Mutating an antibody Fv against a Beggiatoa putative transcriptional regulator with C-terminal CBS domains

Target sequence: MHIYRLKLISMMSIQIDIGRRIRQIRKEKGLTQTDLANALGFDRSFLSKIEAGTSDVTSSTLYEIAKYLDISVASLYGEEPSPPLERETKRLSELLETLSPEEIAIIKKVMYAFADSNKFRHKTVS

Starting Fv, with the heavy chain (HC) and light chain (LC) each numbered sequentially: VH: QVQLQQSGPELVRPGVSVKISCKGSGYTFTSNSMHWVKQSHAESLEWIGVIFLDGSYTNYNQKFKDKATMTVDISSSTAYLELARLTSEDSAIYYCARQAKLVPGFLYWGQGTLVTVSS VL: DIVMTQTPKFLLVSAGDKVTITCKASQSISKYLTWYQQKPGQSPKLLIYYASTRLAGVPDRFTGSGYGTDFTFTISTVQAEDLAVYFCQQNYDSPLTFGGGTKVEIK

Modelled complex:
């Protein structure tokens, strides 16, 4: 019972965050709701409900919106990683592309060891 | 080659319901919307509503909310308009129409379905 | 609801005449006005969108203009094949609404 309520509340929060993000990016690009709706073949009322978070949005619809706004679909999912983490993740990806299979295997073992230490961090005294 | 093919004319008695079909071809059906428009006579066009063809959204003109029900069958690329408890005021030509991406307004129209309610 | 007031309701003209049709919106609709032509026995056909943008393949004699509440549709030199009813439609907000139509007849 309570698990289903928490899941529903979490889904509603995601829809609200996606809607706010669409509105923010649309305004940054100087588009009205009517401009974006007409460009995508939507009526304005649908876009208004998406931006308000009162309508569930299919992945197909999110893709079309992101494509027109020239952004990634990930950008629409609300909170982004902090700029330092996002930048470091990109650097790591670029670095991994330059490594041999043997070197990658070593790095994976180190990363898995840090993931296991997650239990360790929860046990540490502040 | 976008085509919207509607079902044939209906002659019905008052109080009966009728269901009109609109089968689309020549485009990706699931990412598009379908609109319905009533033409009571040469000078009277009224928007009934819009339905997304993936089934995710509908919006009705409040005037028609108790009269009209829009549905879609994704597997057959067919949209439906059902009109309930018909009266002579419901006698009209009913069109399906498609709002296209990047070209606002109704670029594609079905041929129209004549509904005649005889007393 | 946004009321679209279209005038005139009827025009009887000669081939080569200029036709002017006006649509007035009850509130600003910015540029979001569409013009349709409906020939006898046919479905409406989109001619102009965003108030002034002609759809590809629409002859140059058809033009549209306006912004906000006042919109104009013009046929510069009307031809016999232009016999039709013309409608404006706002695509600014739901419910989408149409003008009352203008019947153009050629004598």
């Amino acid at each position: 019972m309570h698990i289903y309520r928490l899941k529903l509340i979490s889904m509603m929060s995601i829809q609200i965050d996606i809607g706010r993000r669409i509105r923010q990016i649309r305004k940054e690009k100087g588009l009205t709701q009517t401009d974006l709706a007409n460009a995508l073949g939507f009526d304005r009322s649908f876009l208004s409900k998406i931006e308000a978070g009162t309508s569930d949005v299919t992945s197909s619809t999110l893709y079309e919106i992101a494509k027109y706004l020239d952004i990634s679909v990930a950008s629409l999912y609300g909170e982004e990683p902090s700029p330092p983490l996002e930048r470091e993740t990109k650097r790591l990806s670029e670095l991994l592309e330059t490594l041999s299979p043997e070197e990658i295997a070593i790095i994976k073992k180190v990363m898995y060891a840090f993931a296991d230490s997650n239990k360790f961090r929860h046990k540490t005294v502040s | 080659q976008v085509q919207l093919q509607q079902s044939g004319p209906e002659l019905v008695r008052p109080g009966v319901s009728v269901k009109i079909s609109c089968k689309g071809s020549g485009y990706t059906f699931t990412s598009n919307s379908m609109h319905w428009v009533k033409q009571s006579h040469a000078e009277s066009l009224e928007w009934i509503g819009v339905i997304f063809l993936d089934g995710s959204y509908t919006n009705y003109n409040q005037k028609f909310k108790d009269k009209a029900t829009m549905t879609v069958d994704i597997s057959s690329s067919t949209a439906y308009l059902e009109l309930a408890r018909l009266t002579s005021e419901d006698s009209a030509i009913y069109y399906c129409a498609r709002q296209a991406k990047l070209v606002p307004g109704f670029l594609y129209w079905g041929q129209g379905t004549l509904v005649t309610v005889s007393s | 609801d946004i009321v679209m007031t279209q005038t005139p309701k009827f025009l009887l003209v000669s081939a080569g005449d200029k036709v002017t049709i006006t649509c007035k919106a009850s509130q600003s609709i910015s540029k979001y006005l569409t013009w349709y032509q409906q020939k006898p026995g046919q479905s409406p056909k989109l001619l102009i969108y965003y108030a002034s943008t002609r759809l590809a393949g629409v002859p140059d004699r058809f033009t549209g203009s306006g912004y906000g509440t006042d919109f104009t549709f013009t046929i510069s030199t009307v031809q016999a094949e232009d016999l039709a009813v013309y409608f404006c439609q706002q695509n600014y907000d739901s419910p989408l609404t149409f003008g009352g139509g203008t019947k153009v007849e050629i004598k």

Every structure and effect reported here came from a computed prediction, and none was measured.

The first mutant was LC D93Q in CDR-L3. The starting Fv had no reliable pose on the target, so LC Asp93 had no known partner. The predicted effect was negative. The pose stayed uncertain with glutamine, leaving no contacts to explain the drop.

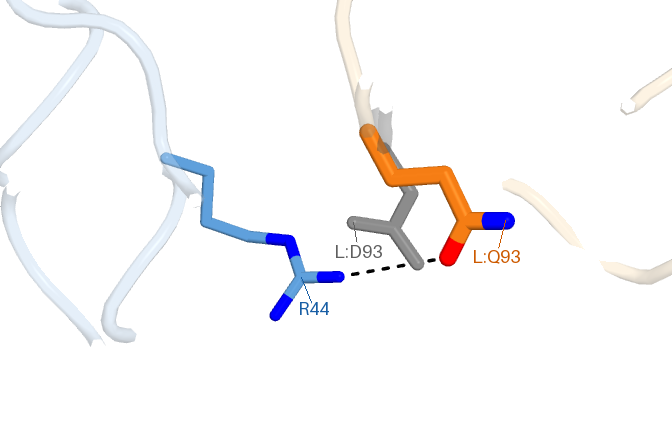
LC D93Q beside target Arg44, with the old side chain in gray, the new one in orange and target residues in blue. In every panel, a dashed line is a polar contact in that particular model; the text follows the consensus of the predictions, so the two can differ.

The next mutant combined HC S31D, Y57D and L102I with LC N91E, again at positions with no known contacts. This also had a negative predicted effect. It added acidic side chains to several loops without settling the pose, and no single mutation could be blamed.

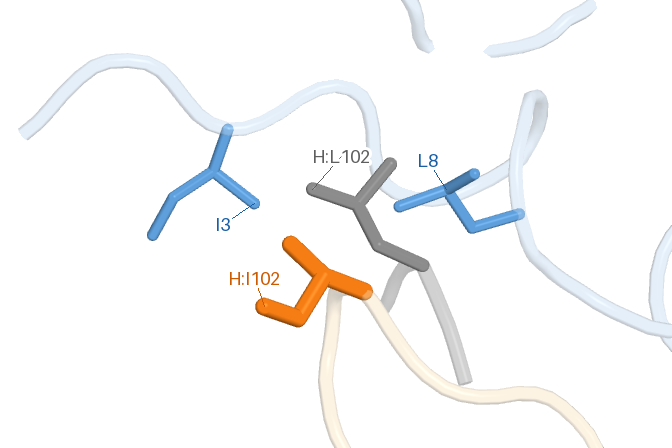
HC L102I near target Ile3 and Leu8, with the old binder laid onto the new pose.

HC S33F replaced a small polar residue in CDR-H1 that likewise had no assignable partner. The predicted effect was strongly positive, and this mutant became the current lead. A confident pose appeared, with HC Phe33 packed against target Phe42, Asp43 and Phe46. The ring probably supplied a nonpolar anchor against the two target phenylalanines, which serine was too small and polar to provide.

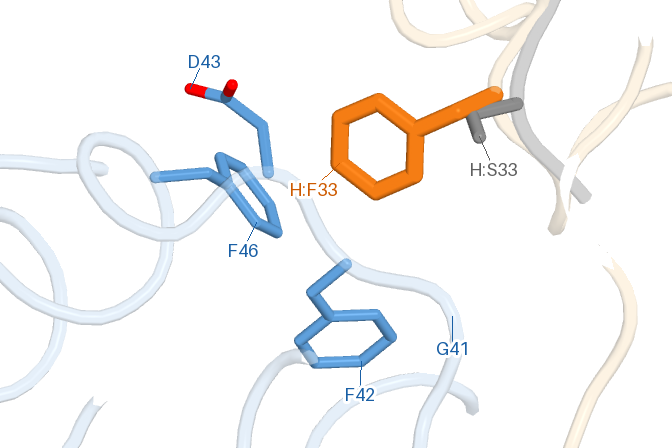
HC S33F with target Gly41, Phe42, Asp43 and Phe46.

On that background came HC Y57N and L102M with LC N91Y and D93Y. HC Tyr57 had hydrogen bonded to target Asp43 and the Phe46 backbone, and lay against both residues and Lys49. HC Leu102 had a backbone hydrogen bond with target Ala39 and touched Ala39 and Tyr68. LC Asn91 bonded through its backbone to target Asn38, and LC Asp93 formed a salt bridge with target Arg44. The predicted effect was strongly negative. The model could no longer place the Fv reliably. Losing the well-connected tyrosine was a plausible cause, though this mutant did not isolate it.

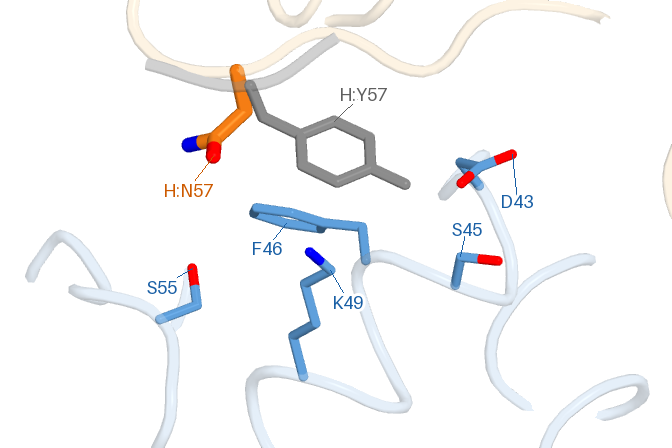
HC Y57N overlaid on the earlier pose, with target Asp43, Phe46 and Lys49.

HC F33Y added a hydroxyl to the ring that sat against target Phe42, Asp43 and Phe46. Its predicted effect was strongly negative, and the pose became uncertain. The site may have lacked room for the hydroxyl, or buried it without a hydrogen bonding partner.

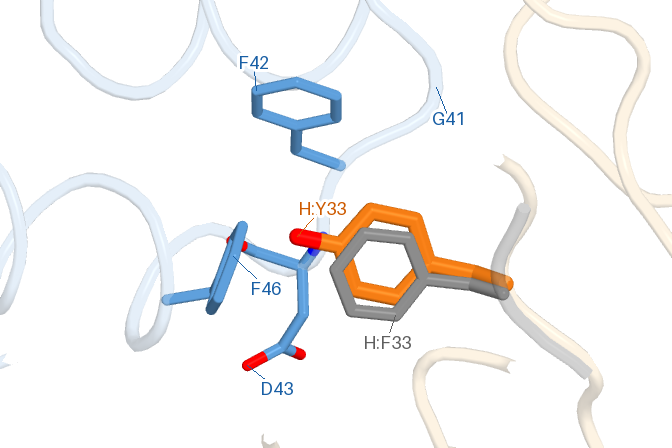
HC F33Y overlaid on the earlier pose, with target Phe42, Asp43 and Phe46.

HC K101R was then paired with LC Y32T, Y92Q and D93S. HC Lys101, in CDR-H3, had rested on target Leu40, bonded to its backbone and formed a salt bridge with Glu64. LC Tyr32 had covered target Thr34, Asp35 and Asn38, hydrogen bonding to Asp35. The LC Tyr92 backbone bonded to target Thr34, while LC Asp93 paired with Arg44.

Together they had a large negative predicted effect. HC Arg101 kept the packing and salt bridge but not the backbone bond, and the LC Gln92 backbone reached both target Thr34 and Arg44. LC Thr32 and Ser93 only grazed the target, and LC Asn91 lost its bond to target Asn38. The shorter LC side chains probably left that side of the interface too thin.

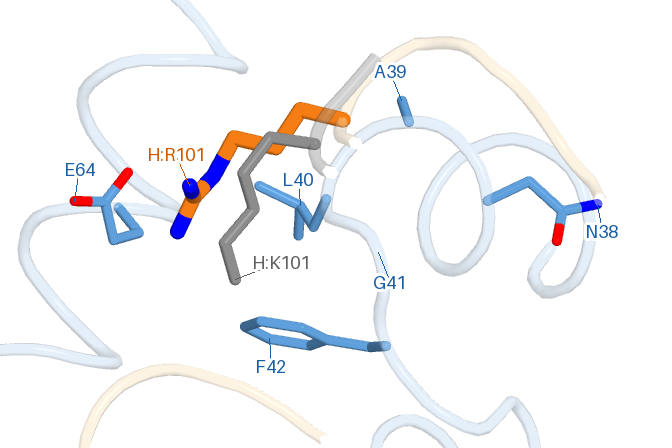
HC K101R with target Leu40, Glu64 and neighboring residues.

LC Y92L changed just the residue whose backbone bonded to target Thr34. The predicted effect was neutral, so the current lead stayed. The LC Leu92 backbone bonded to target Arg44 instead. LC Lys31 gained a salt bridge with target Asp35 and LC Tyr32 a hydrogen bond to target Thr32, while LC Tyr32 and Asn91 lost contacts with target Asn38. These exchanges seemed to cancel, suggesting that the ring was dispensable.

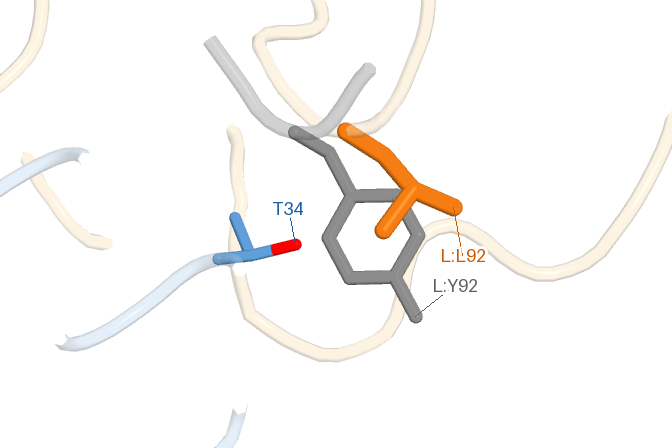
LC Y92L with target Thr34.

HC F33I put a branched aliphatic side chain in place of the ring against target Phe42, Asp43 and Phe46. The predicted effect was strongly negative. No dependable pose remained, so hydrophobicity alone was apparently insufficient. Taken with serine and tyrosine, this pointed to a site suited to a flat ring with a nonpolar tip.

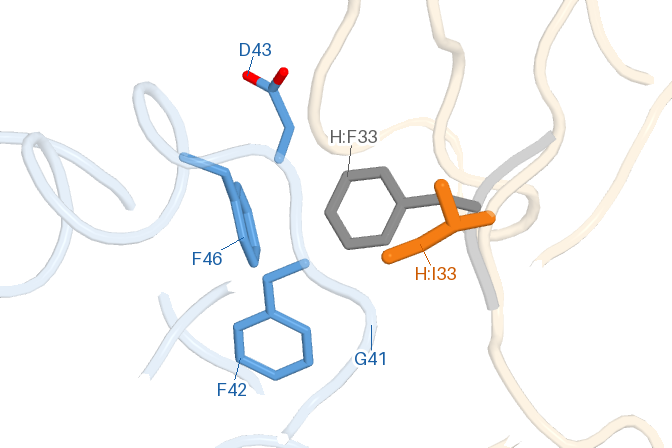
HC F33I overlaid on the earlier pose, with target Phe42, Asp43 and Phe46.

LC Y50N altered a CDR-L2 residue that had no consistent contact with the target. Here the predicted effect was positive, and the mutation joined HC S33F in the current lead. LC Asn50 made no consistent contact either, and HC Leu102 stopped touching target Tyr68. The contacts did not explain the gain.

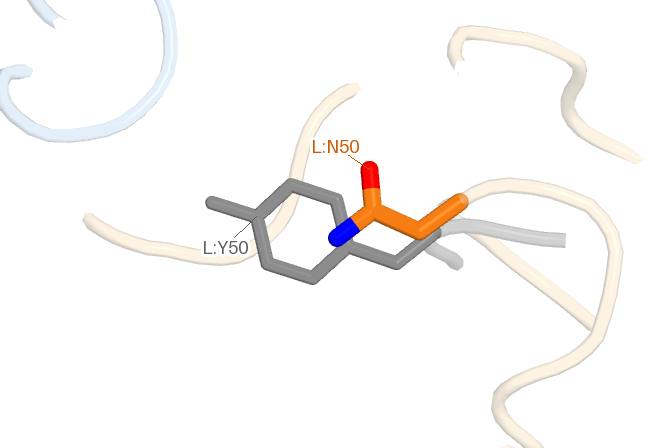
LC Y50N, with no target residue close enough to be drawn.

Next were HC S31V, F52L and L102G with LC Y92T. HC Ser31 had only brushed target Glu64, and HC Phe52 in CDR-H2 had leaned on target Phe46. HC Leu102 and LC Tyr92 had packed against target Ala39 and Thr34 respectively, each also bonding to that partner through its backbone. The set had a positive predicted effect, and all four mutations were carried forward.

HC Val31 now packed against target Phe42, Ser60 and Thr61, and HC Leu52 kept the contact with target Phe46. HC Gly102 made backbone-to-backbone hydrogen bonds with target Asn38 and Ala39. LC Thr92 packed on and hydrogen bonded to target Thr34, with its backbone reaching Arg44. LC Tyr32 gained a bond to target Thr32, but it and LC Asn91 lost contacts with target Asn38, and HC Lys101 lost its bond to the target Leu40 backbone. Valine may have extended the nonpolar patch, and glycine may have let CDR-H3 fit the target helix more closely, but the credit could not be divided.

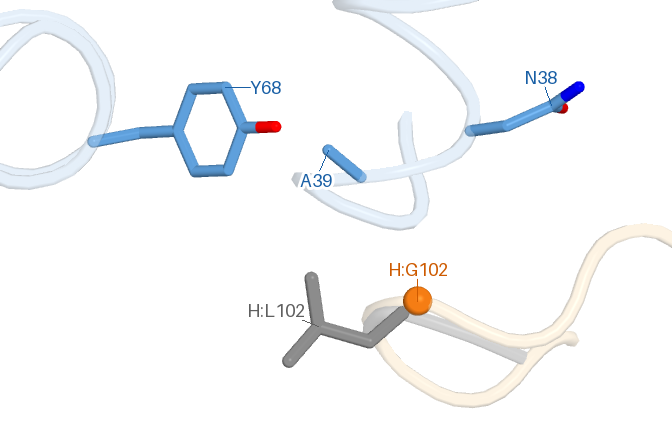
HC L102G with target Asn38, Ala39 and Tyr68.

Another mutant carried HC F29L, F33K and Y57F with LC Y32A. HC Phe29 had no regular target contact, while HC Phe33 and Tyr57 both sat on target Asp43 and Phe46, the tyrosine also hydrogen bonding there. LC Tyr32 bonded to target Thr32 and Asp35 and covered Thr34 and Asp35. The predicted effect was strongly negative, with no trustworthy pose. A charge in place of the ring at HC position 33 might have been enough, but the lost HC hydroxyl and LC ring were suspects too.

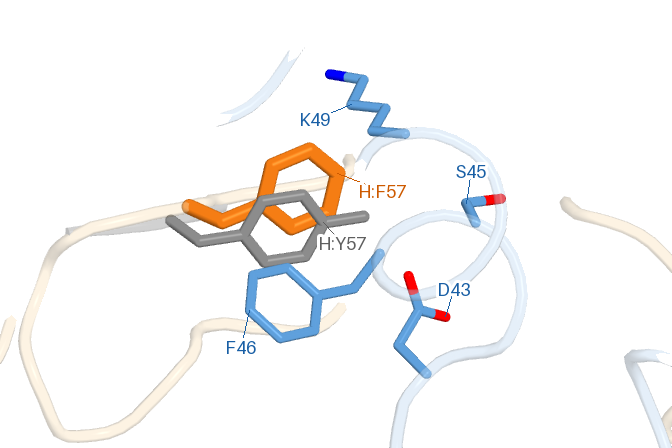
HC Y57F overlaid on the earlier pose, with target Asp43, Phe46 and Lys49.

HC K101Y replaced the lysine that lay on target Leu40 and paired with Glu64. The predicted effect came out negative. Tyrosine kept the Leu40 contact but could not form the salt bridge. HC Gln99 also lost its hydrogen bond to target Asn38, and LC Thr92 its packing on target Thr34. The positive charge probably mattered, although the neighboring losses may have contributed.

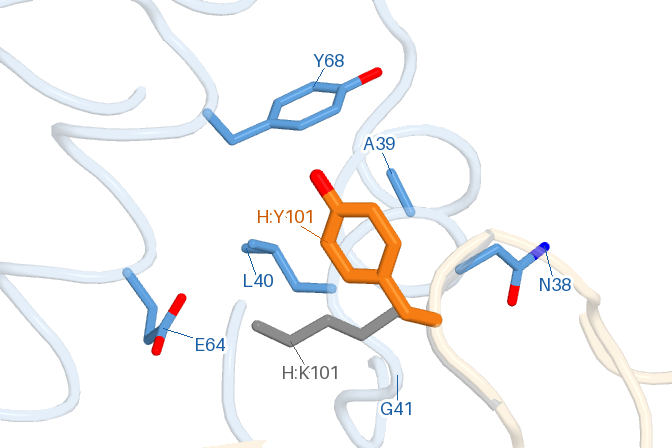
HC K101Y with target Leu40, Glu64 and neighboring residues.

HC V31S, Q99R, K101R and G102K followed as a group. HC Val31 had touched target Phe42, Ser60 and Thr61, and HC Gln99 had bonded to target Asn38 and rested on Gly41. HC Lys101 held target Leu40 and Glu64, and HC Gly102 paired with the target backbone at Asn38 and Ala39. The combined predicted effect was negative.

HC Arg101 and Lys102 preserved their predecessors' contacts, so those backbone bonds did not require glycine. HC Arg99 kept target Asn38 and traded Gly41 packing for a bond to the Phe42 backbone. HC Ser31 merely skimmed target Gly41. LC Tyr32 and Asn91 regained contacts with target Asn38, while hydrogen bonds from LC Tyr32 and Thr92 to target Thr32 and Thr34 disappeared. Losing the valine's packing was one plausible cause among several.

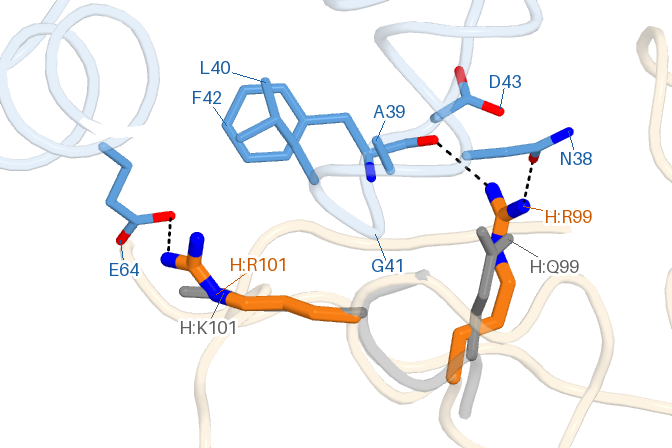
HC K101R and Q99R with target Asn38, Leu40, Phe42 and Glu64.

LC D93Y, on its own, replaced the aspartate paired with target Arg44. The predicted effect was neutral, and the current lead was kept. LC Tyr93 scarcely reached the arginine, and LC Tyr32 stopped packing on target Asp35. The salt bridge apparently added little in this background, perhaps because water competed for both charges.

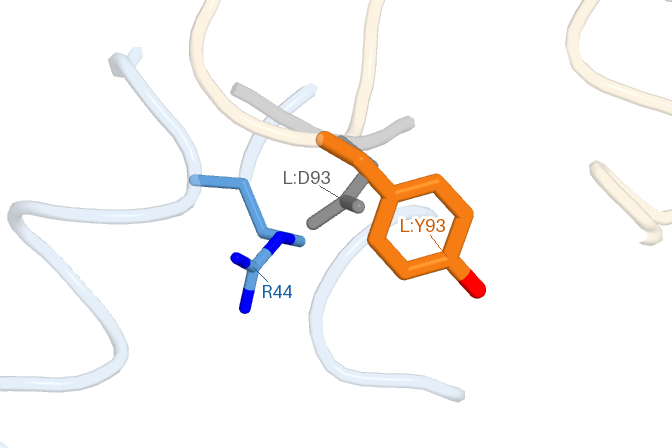
LC D93Y with target Arg44.

HC Y57L, K101P and G102K were combined with LC N91W. HC Tyr57 had engaged target Asp43 and Phe46, HC Lys101 target Leu40 and Glu64, and HC Gly102 the target backbone at Asn38 and Ala39. LC Asn91 only lightly touched target Thr34 and Asn38. A large negative effect was predicted, and the pose lost its definition. Removing the tyrosine, stiffening CDR-H3 with an uncharged proline or crowding the interface with tryptophan could each have contributed.

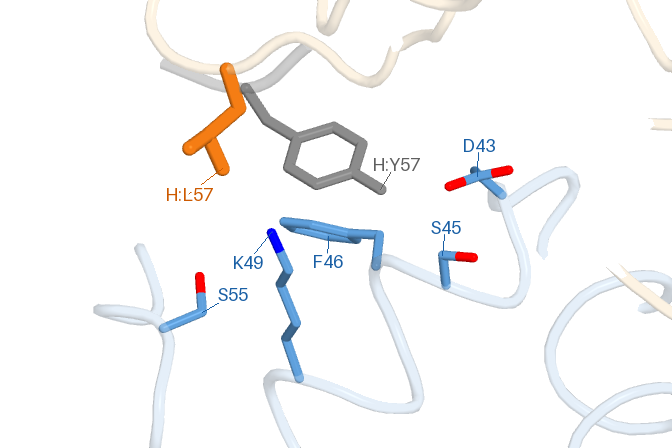
HC Y57L from the combined mutant, overlaid on the earlier pose, with target Asp43, Phe46 and Lys49.

HC Y57L was also tested alone, replacing the tyrosine that packed against and hydrogen bonded to target Asp43 and Phe46. The predicted effect was strongly negative. This mutation by itself left the Fv without a reliable pose, so it could account for the previous result. Leucine offered neither a ring nor a hydroxyl, and which mattered more remained open, since Y57F was only tried alongside other mutations.

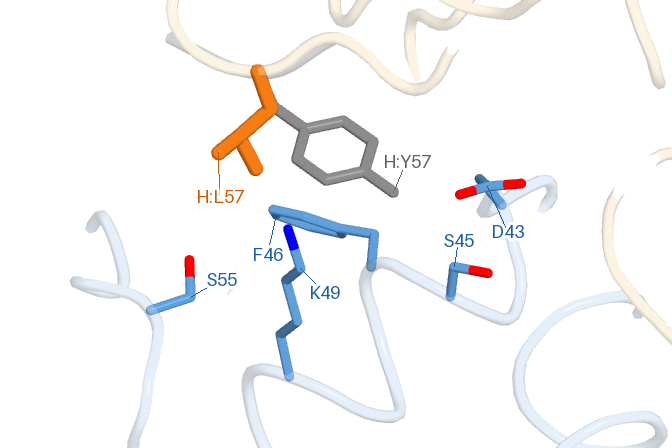
HC Y57L as a single mutation, overlaid on the earlier pose, with target Asp43, Phe46 and Lys49.

The best design overall carried HC S31V, S33F, F52L and L102G with LC Y50N and Y92T. It had a confidently modeled interface, and the predicted effect relative to the start was strongly positive.

Its sequence was: VH: QVQLQQSGPELVRPGVSVKISCKGSGYTFTVNFMHWVKQSHAESLEWIGVILLDGSYTNYNQKFKDKATMTVDISSSTAYLELARLTSEDSAIYYCARQAKGVPGFLYWGQGTLVTVSS VL: DIVMTQTPKFLLVSAGDKVTITCKASQSISKYLTWYQQKPGQSPKLLIYNASTRLAGVPDRFTGSGYGTDFTFTISTVQAEDLAVYFCQQNTDSPLTFGGGTKVEIK

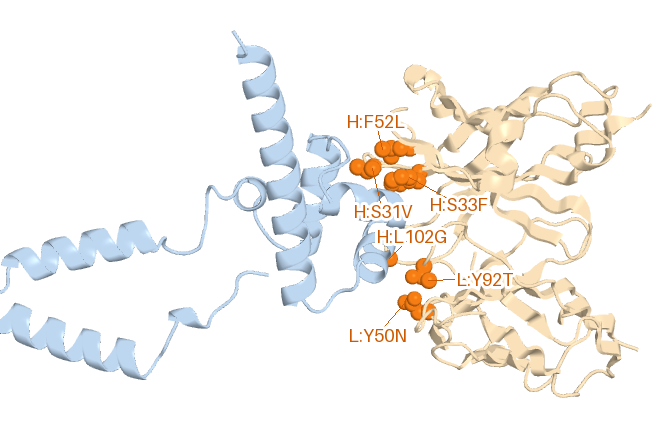
The final complex, with the target in pale blue, the binder in pale orange and side chains that differ from the start as orange spheres.

The predictions favored, above all, a binder that covered target Phe42, Asp43 and Phe46 with phenylalanine at HC position 33 and tyrosine at HC position 57. HC Val31, Val50 and Leu52 added nonpolar packing around them, and HC Asn59 also hydrogen bonded to target Asp43. In CDR-H3, the favored arrangement was a positive side chain at position 101 facing target Glu64, with HC Gln99 bonding to target Asn38 and the position 102 backbone to Asn38 and Ala39. LC Tyr32 covered target Thr34 and Asp35, though it was never mutated alone. LC positions 92 and 93 were more forgiving, and asparagine beat tyrosine at LC position 50 for no visible reason. The changes to avoid were serine, tyrosine or isoleucine at HC position 33, loss of the tyrosine at HC position 57 and, less severely, loss of the charge at HC position 101.